Researcher: The target is a core-binding (CB) domain-containing protein from Microbacterium.

Target sequence: MTTKQPAGQGGGGEKQQRRSRSRQPGSIQAYDTDAGKRWRFQIYVLKDPEYPEMGSRRLTRSGFTSTDEANDALQEALKQRKQNEKFGNKVPAVGTYADEWAAGLKLAASTITGYKKIIRNHIRPQLGAIRLDKLTATRIARHYRDLEDHGRNDEYGKGQPLSANSVHKVHVVLGAILDAGT

Starting minibinder: SEERRENEEQLPMLRRLLAGFRAQVERLRAMPERSEDDEEDLAEFEEMYRNVKRDYRAIRRELRRQ

A model of the two together, with the target as the first chain:
């Protein structure tokens, strides 16, 4: 008696029934278990349909005992994905909005360059993926503390801690960005 | 005109920046003692305030002519 453990290398038994009509077509893969052949599928879905910039995740459903069962489940998942995408994309992420804010400024070029550096170095790495309407004062306050304690803290490494006055400069710029967005 | 609309859209944002930089200048000037780093930061906030104020005034003048 064994637990279900997909091998990840299964071949398809009925290739012509695995097509999908969505933007990311899924496929049905067969795999073997001690109890016999099983089927699974994987599709990509948005983590948050209103925030496509937050990226996608893989939705895996497995353990089906026939290709018909797997295909029915796949079609239902694709319908649900399409419905979720129809109602998303209305509120931008902070990073996207901040870049658009800077691009629209009618200020001296050197001033705009300074704001773009603040956005790139101190706003986008930690806040950029957050949906504009989900960014809270508490999250912002935590971000300022992180900048003073550690500086930039993202997947590319850590920068130097910011002085309190440098954090105040970030605060002025972020405040202007968020005021434009409300 | 489209140029007029673009100029009008800049004013609220520039006022927000001016208010923010002025608040930082006032905070630093109110400190009982300032380090050499604080003096450099004060000068920088004063420069940022002046730069935005210059552009704000220029847009206000252009709107009066339009």
């Amino acid at each position: 008696m064994t637990t279900k453990q997909p091998a990840g290398q299964g071949g398809g038994g009925e290739k012509q029934q695995r097509r999908s009509r969505s933007r990311q077509p899924g496929s049905i893969q067969a795999y073997d278990t001690d109890a016999g052949k099983r089927w699974r599928f994987q599709i990509y879905v948005l983590k948050d349909p209103e925030y496509p910039e937050m990226g996608s995740r893989r939705l895996t459903r497995s353990g089906f005992t026939s290709t018909d069962e797997a295909n029915d489940a796949l079609q239902e998942a694709l319908k649900q994905r399409k419905q979720n995408e129809k109602f998303g994309n209305k509120v931008p992420a902070v990073g996207t909005y901040a870049d658009e804010w800077a691009a629209g400024l009618k200020l001296a070029a050197s001033t705009i360059t300074g704001y773009k550096k603040i956005i790139r170095n101190h706003i986008r790495p930690q806040l950029g993926a957050i949906r504009l309407d989900k960014l809270t004062a508490t999250r912002i306050a935590r971000h300022y503390r992180d900048l003073e304690d550690h500086g930039r803290n993202d997947e590319y490494g850590k920068g130097q801690p910011l002085s309190a006055n440098s954090v105040h400069k970030v605060h002025v710029v972020l405040g202007a960005i968020l005021d434009a967005g409300t | 005109s489209e140029e007029r609309r673009e100029n009008e859209e800049q004013l609220p944002m520039l006022r927000r920046l001016l208010a923010g930089f002025r608040a930082q200048v006032e905070r630093l000037r109110a400190m009982p003692e300032r380090s050499e780093d604080d003096e450099e930061d004060l000068a920088e906030f004063e420069e940022m305030y002046r730069n935005v104020k210059r552009d704000y005034r220029a847009i206000r003048r252009e709107l009066r002519r339009q």

Modeller: All structures and binding effects here are inferred by computation, and none has been observed.

Researcher: What does D37Q do to the binder?

Modeller: It is predicted to be advantageous and is carried forward. The mutation removes a negative charge from the binder's second helix. Neither side chain has a lasting contact with the target, so the contacts don't explain the gain.

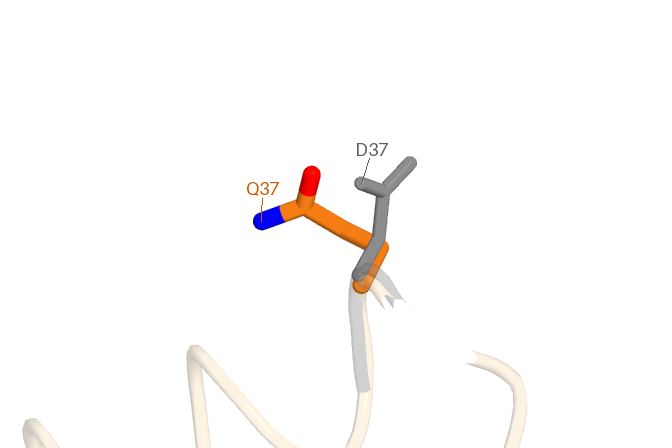
D37Q, with the old side chain gray and the new one orange; target residues are blue in close-ups, but none is near enough to appear here. In every panel, a dashed line is a polar contact in that particular model; the text follows the consensus of the predictions, so the two can differ.

Researcher: What about adding L17M+F45N?

Modeller: The pair is predicted to be severely damaging, and no reliable bound arrangement emerges. Binder L17 sits against target W101, Y115 and A176, while binder F45 rests on target H168 and K169. Flexible methionine may fit the hydrophobic patch less snugly, and small, polar asparagine cannot replace a ring's broad surface. Either could be responsible.

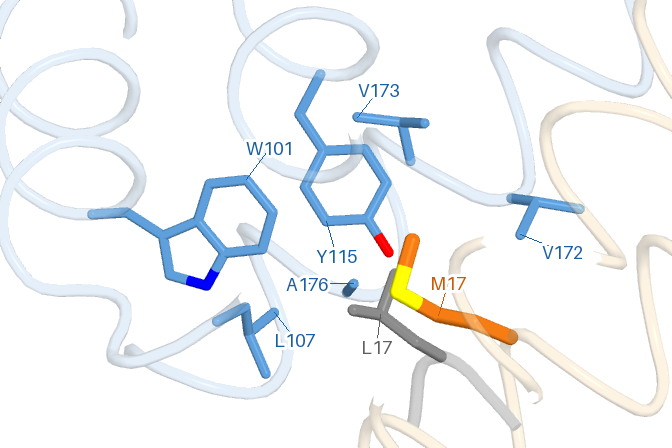
L17M among target W101, L107, Y115, V172, V173 and A176.

Researcher: And L14D+I59E?

Modeller: This design is predicted to be very damaging, with its placement left uncertain. Binder L14 lies against target L107, and binder I59 grazes target K106. Both mutations put acids in place of hydrophobic side chains, which could disturb the interface or the binder's fold, but their effects can't be separated.

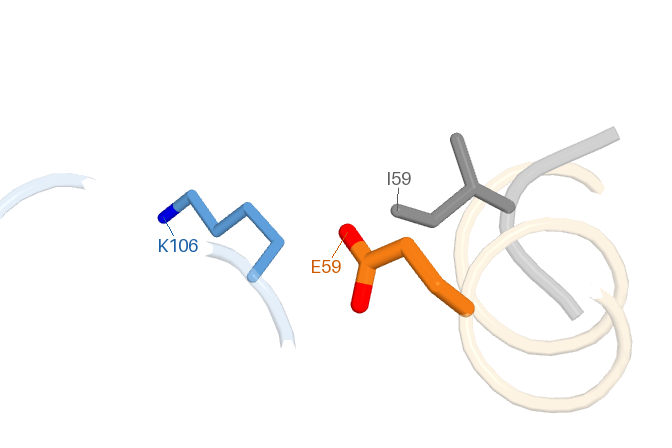
I59E beside target K106.

Researcher: How does Q10L fare?

Modeller: It is predicted to be damaging. In the binder's first helix, Q10 hydrogen-bonds to the backbone of target G104 and K106 and nestles against L105 and K106. Leucine cannot make those bonds and only brushes L105. Binder N7 also loses its bond to K106, and binder M13 and L17 lose hydrophobic contacts. Gains elsewhere, including a bond from binder D55 to target T111, apparently don't compensate.

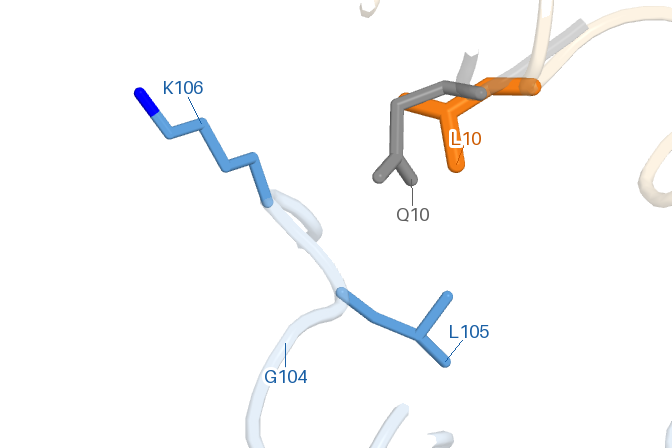
Q10L by target G104, L105 and K106.

Researcher: What happens with F21G+N51M?

Modeller: Together they are predicted to be highly damaging, yielding no trustworthy complex. Binder F21 covers target Y115 and V172, whereas binder N51 only skims target T111. Glycine removes the ring and tends to destabilize helices, a plausible cause, though the methionine may contribute.

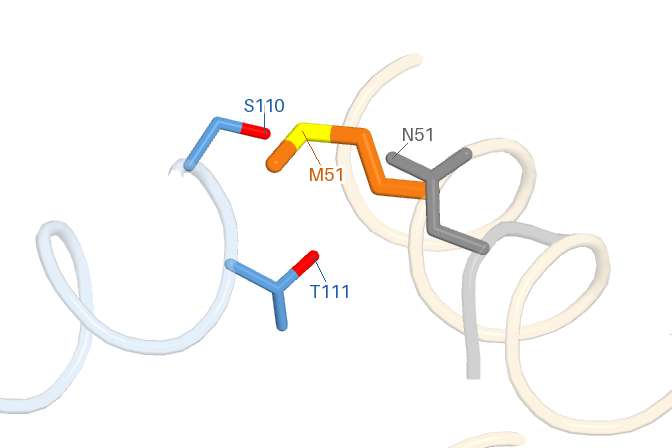
N51M near target S110 and T111.

Researcher: What about K53L?

Modeller: K53L is predicted to be advantageous, and with D37Q it makes the best design so far. This position in the binder's second helix has no persistent target contact before or after. Leucine might stabilize the helix, but the interface offers no explanation.

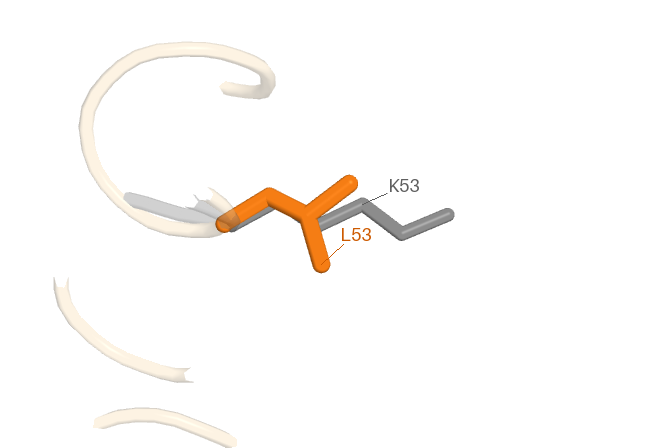
K53L, with no target residue close enough to draw.

Researcher: Suppose that design gets Q10I+D41E?

Modeller: The combination is predicted to be severely damaging and has no dependable placement. Isoleucine cannot supply binder Q10's hydrogen bonds to the target loop. Binder D41 touches and hydrogen-bonds to target N165, and the longer glutamate might overshoot. Neither mutation can be singled out.

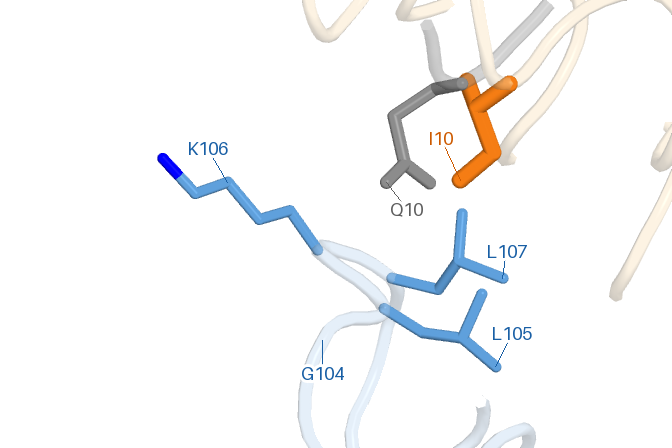
Q10I alongside target G104, L105, K106 and L107.

Researcher: And Q10L, now with K53L present?

Modeller: Here it is predicted to be strongly damaging. Leucine makes only glancing contact with target L105 and K106, and the glutamine's backbone bonds vanish. Binder N7 again lets go of target K106, and binder L17 of target W101, although binder R16 gains a bond to target G175's backbone. The loop's exposed backbone seems to need a polar partner.

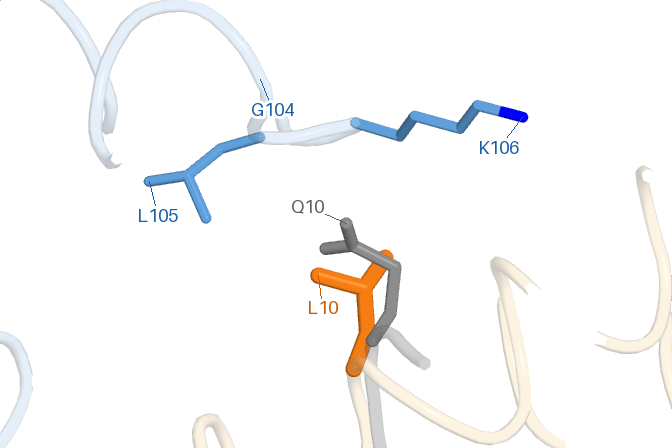
Q10L against target G104, L105 and K106.

Researcher: What does I59T do?

Modeller: It is predicted to be very damaging. Binder I59's faint contact with target K106 disappears with the smaller, more polar threonine. That hardly explains so large an effect, and isoleucine may also support the binder's fold.

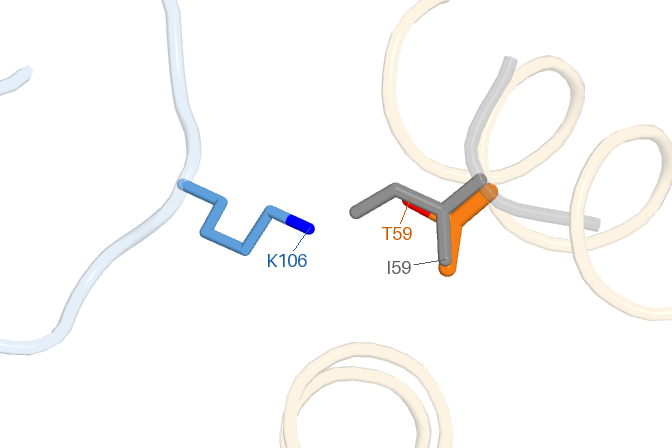
I59T near target K106.

Researcher: How about L28M?

Modeller: This mutation is predicted to be highly damaging. Binder L28 only brushes target N165, while methionine presses against it and binder Q24 gains a bond to it. However, binder Q10 loses its bond to target G104, and binder L17 and R27 lose their packing against target W101 and H168, respectively. A closer fit locally may unsettle the rest of the helix.

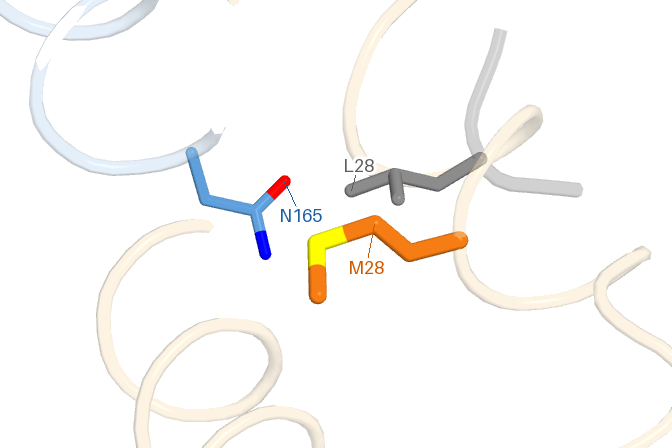
L28M next to target N165.

Researcher: What is the effect of F45Y?

Modeller: It is predicted to be severely damaging, leaving no credible binding geometry. Binder F45 lies against target H168 and K169. Tyrosine adds only a hydroxyl, which suggests there is no room or hydrogen-bond partner at the ring's tip.

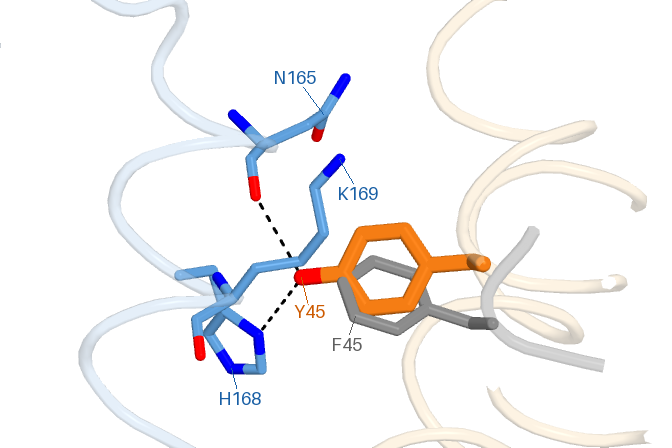
F45Y with target N165, H168 and K169.

Researcher: And F21D?

Modeller: F21D is predicted to be strongly damaging. Aspartate scarcely reaches target Y115 and V172, which the phenylalanine covers, and binder F45 loses contact with target H168. Binder M48 picks up Y115, but a small charged group is probably a poor match for this hydrophobic surface.

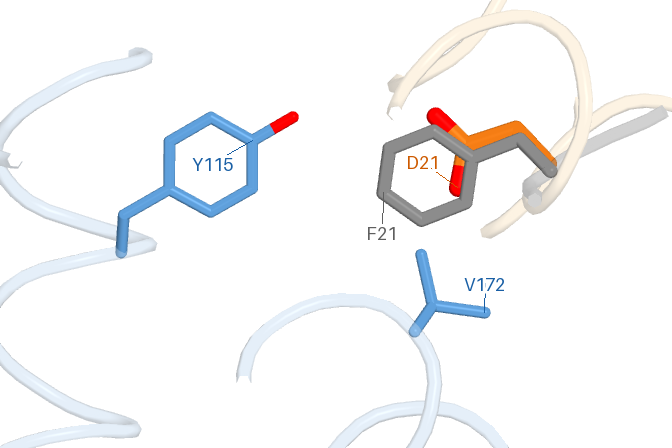
F21D facing target Y115 and V172.

Researcher: How does M48L compare with the best design so far?

Modeller: It is predicted to be damaging. Methionine and leucine both lean on target K169 from the binder's second helix, so the contacts don't account for the difference. The unbranched chain may simply fit better.

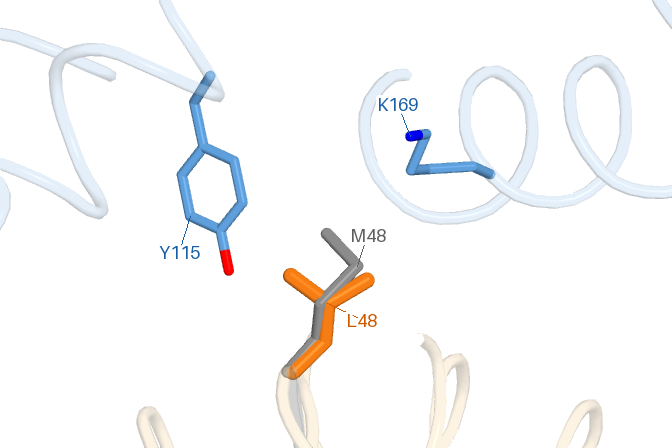
M48L near target Y115 and K169.

Researcher: What about R27D?

Modeller: The charge reversal is predicted to be very damaging. Binder R27 hydrogen-bonds to target N165 and lies along H168. Aspartate keeps neither contact, probably because it is too short. Target W101 also trades its contact with binder L17 for one with M13.

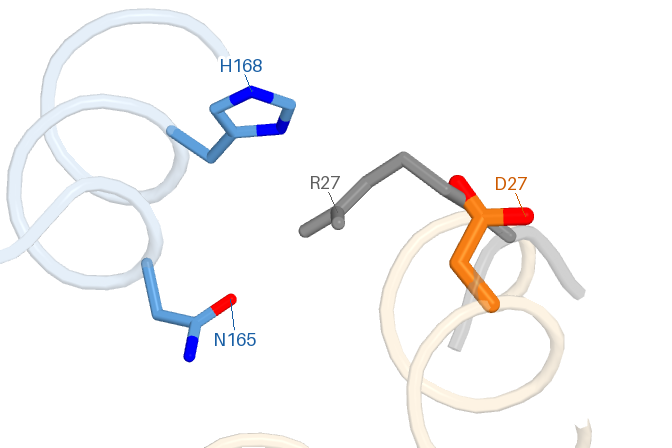
R27D by target N165 and H168.

Researcher: And F45Y+D55Q?

Modeller: This pair is predicted to be highly damaging, with no convincing complex. Binder F45 contacts target H168 and K169, while binder D55 touches target L107 and hydrogen-bonds to the backbone of A108. F45Y alone has the same result, so glutamine brings no rescue and its own effect is unknown.

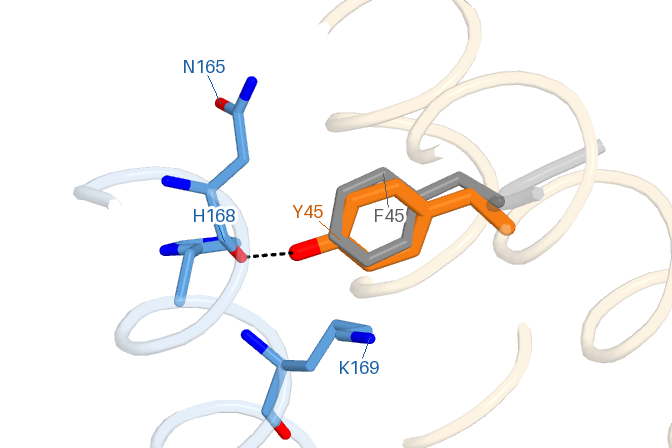
F45Y beside target N165, H168 and K169.

Researcher: What does L28E do?

Modeller: It is predicted to be severely damaging, and the binder's position becomes uncertain. Binder L28's light touch on target N165 explains little. Since methionine also fares badly, leucine's particular shape may help hold the binder's helices in place.

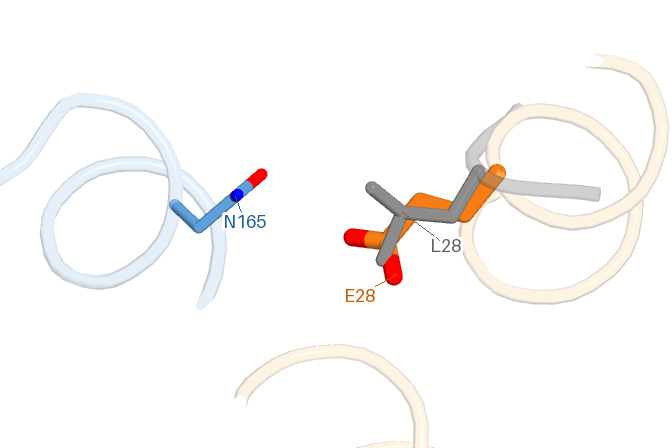
L28E near target N165, with the variant laid onto the earlier design's pose.

Researcher: What happens with E6W+R16K?

Modeller: The pair is predicted to be advantageous and is kept. Binder E6 only grazes target K106, whereas tryptophan lies against it and hydrogen-bonds to the backbone of G104. Its ring suits lysine's long side chain and carries an NH donor. Binder K16 retains arginine's contacts with target A176 and D179. Binder E3 and E62 also gain salt bridges to K106, and binder I59 settles against it. Enclosing that lysine may explain the gain, but neither mutation is isolated.

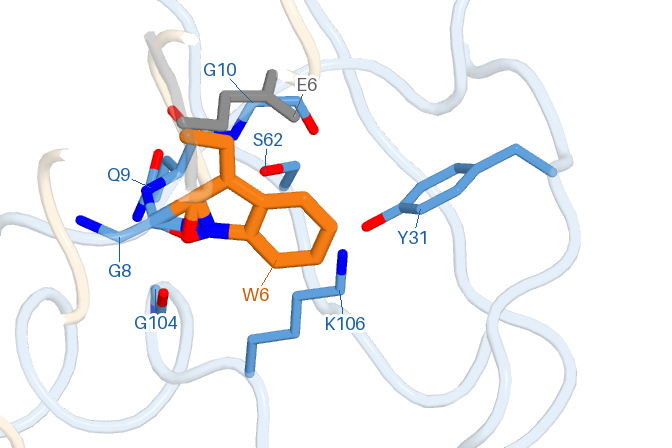
E6W with target G104, K106 and others including Y31 and S62, the old binder laid onto the new pose.

Researcher: Which design is best overall?

Modeller: It carries E6W+R16K+D37Q+K53L, and is predicted to be highly advantageous over the start, with a confidently modelled interface.

Final sequence: SEERRWNEEQLPMLRKLLAGFRAQVERLRAMPERSEQDEEDLAEFEEMYRNVLRDYRAIRRELRRQ

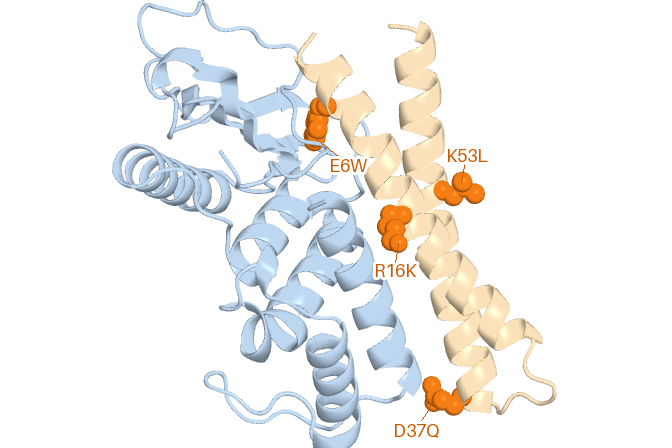
The final complex, with the target pale blue, the binder pale orange and side chains that differ from the start as orange spheres.

Researcher: What does this target want from a binder?

Modeller: At the target's G104–A108 loop, the predictions favor backbone hydrogen bonds, especially from binder Q10, with W6 and D55 also supplying them. The favored design surrounds target K106 with binder W6, N7, I59 and the acids E3 and E62.

Over target W101, L107, Y115, V172 and A176, they favor hydrophobic side chains: binder F21, along with L14 and L17, though those leucines change only in paired mutations. Around target N165, H168 and K169, they favor a long hydrogen-bond donor at binder 27, phenylalanine at 45 and methionine at 48, with acidic D41 and E44 as polar partners.

They disfavor hydrophobic replacements for binder Q10, aspartate at 21 or 27, and a hydroxyl on F45. They also favor keeping binder L28 and I59, whose small contacts understate their apparent importance, and the uncharged Q37 and L53 away from the interface.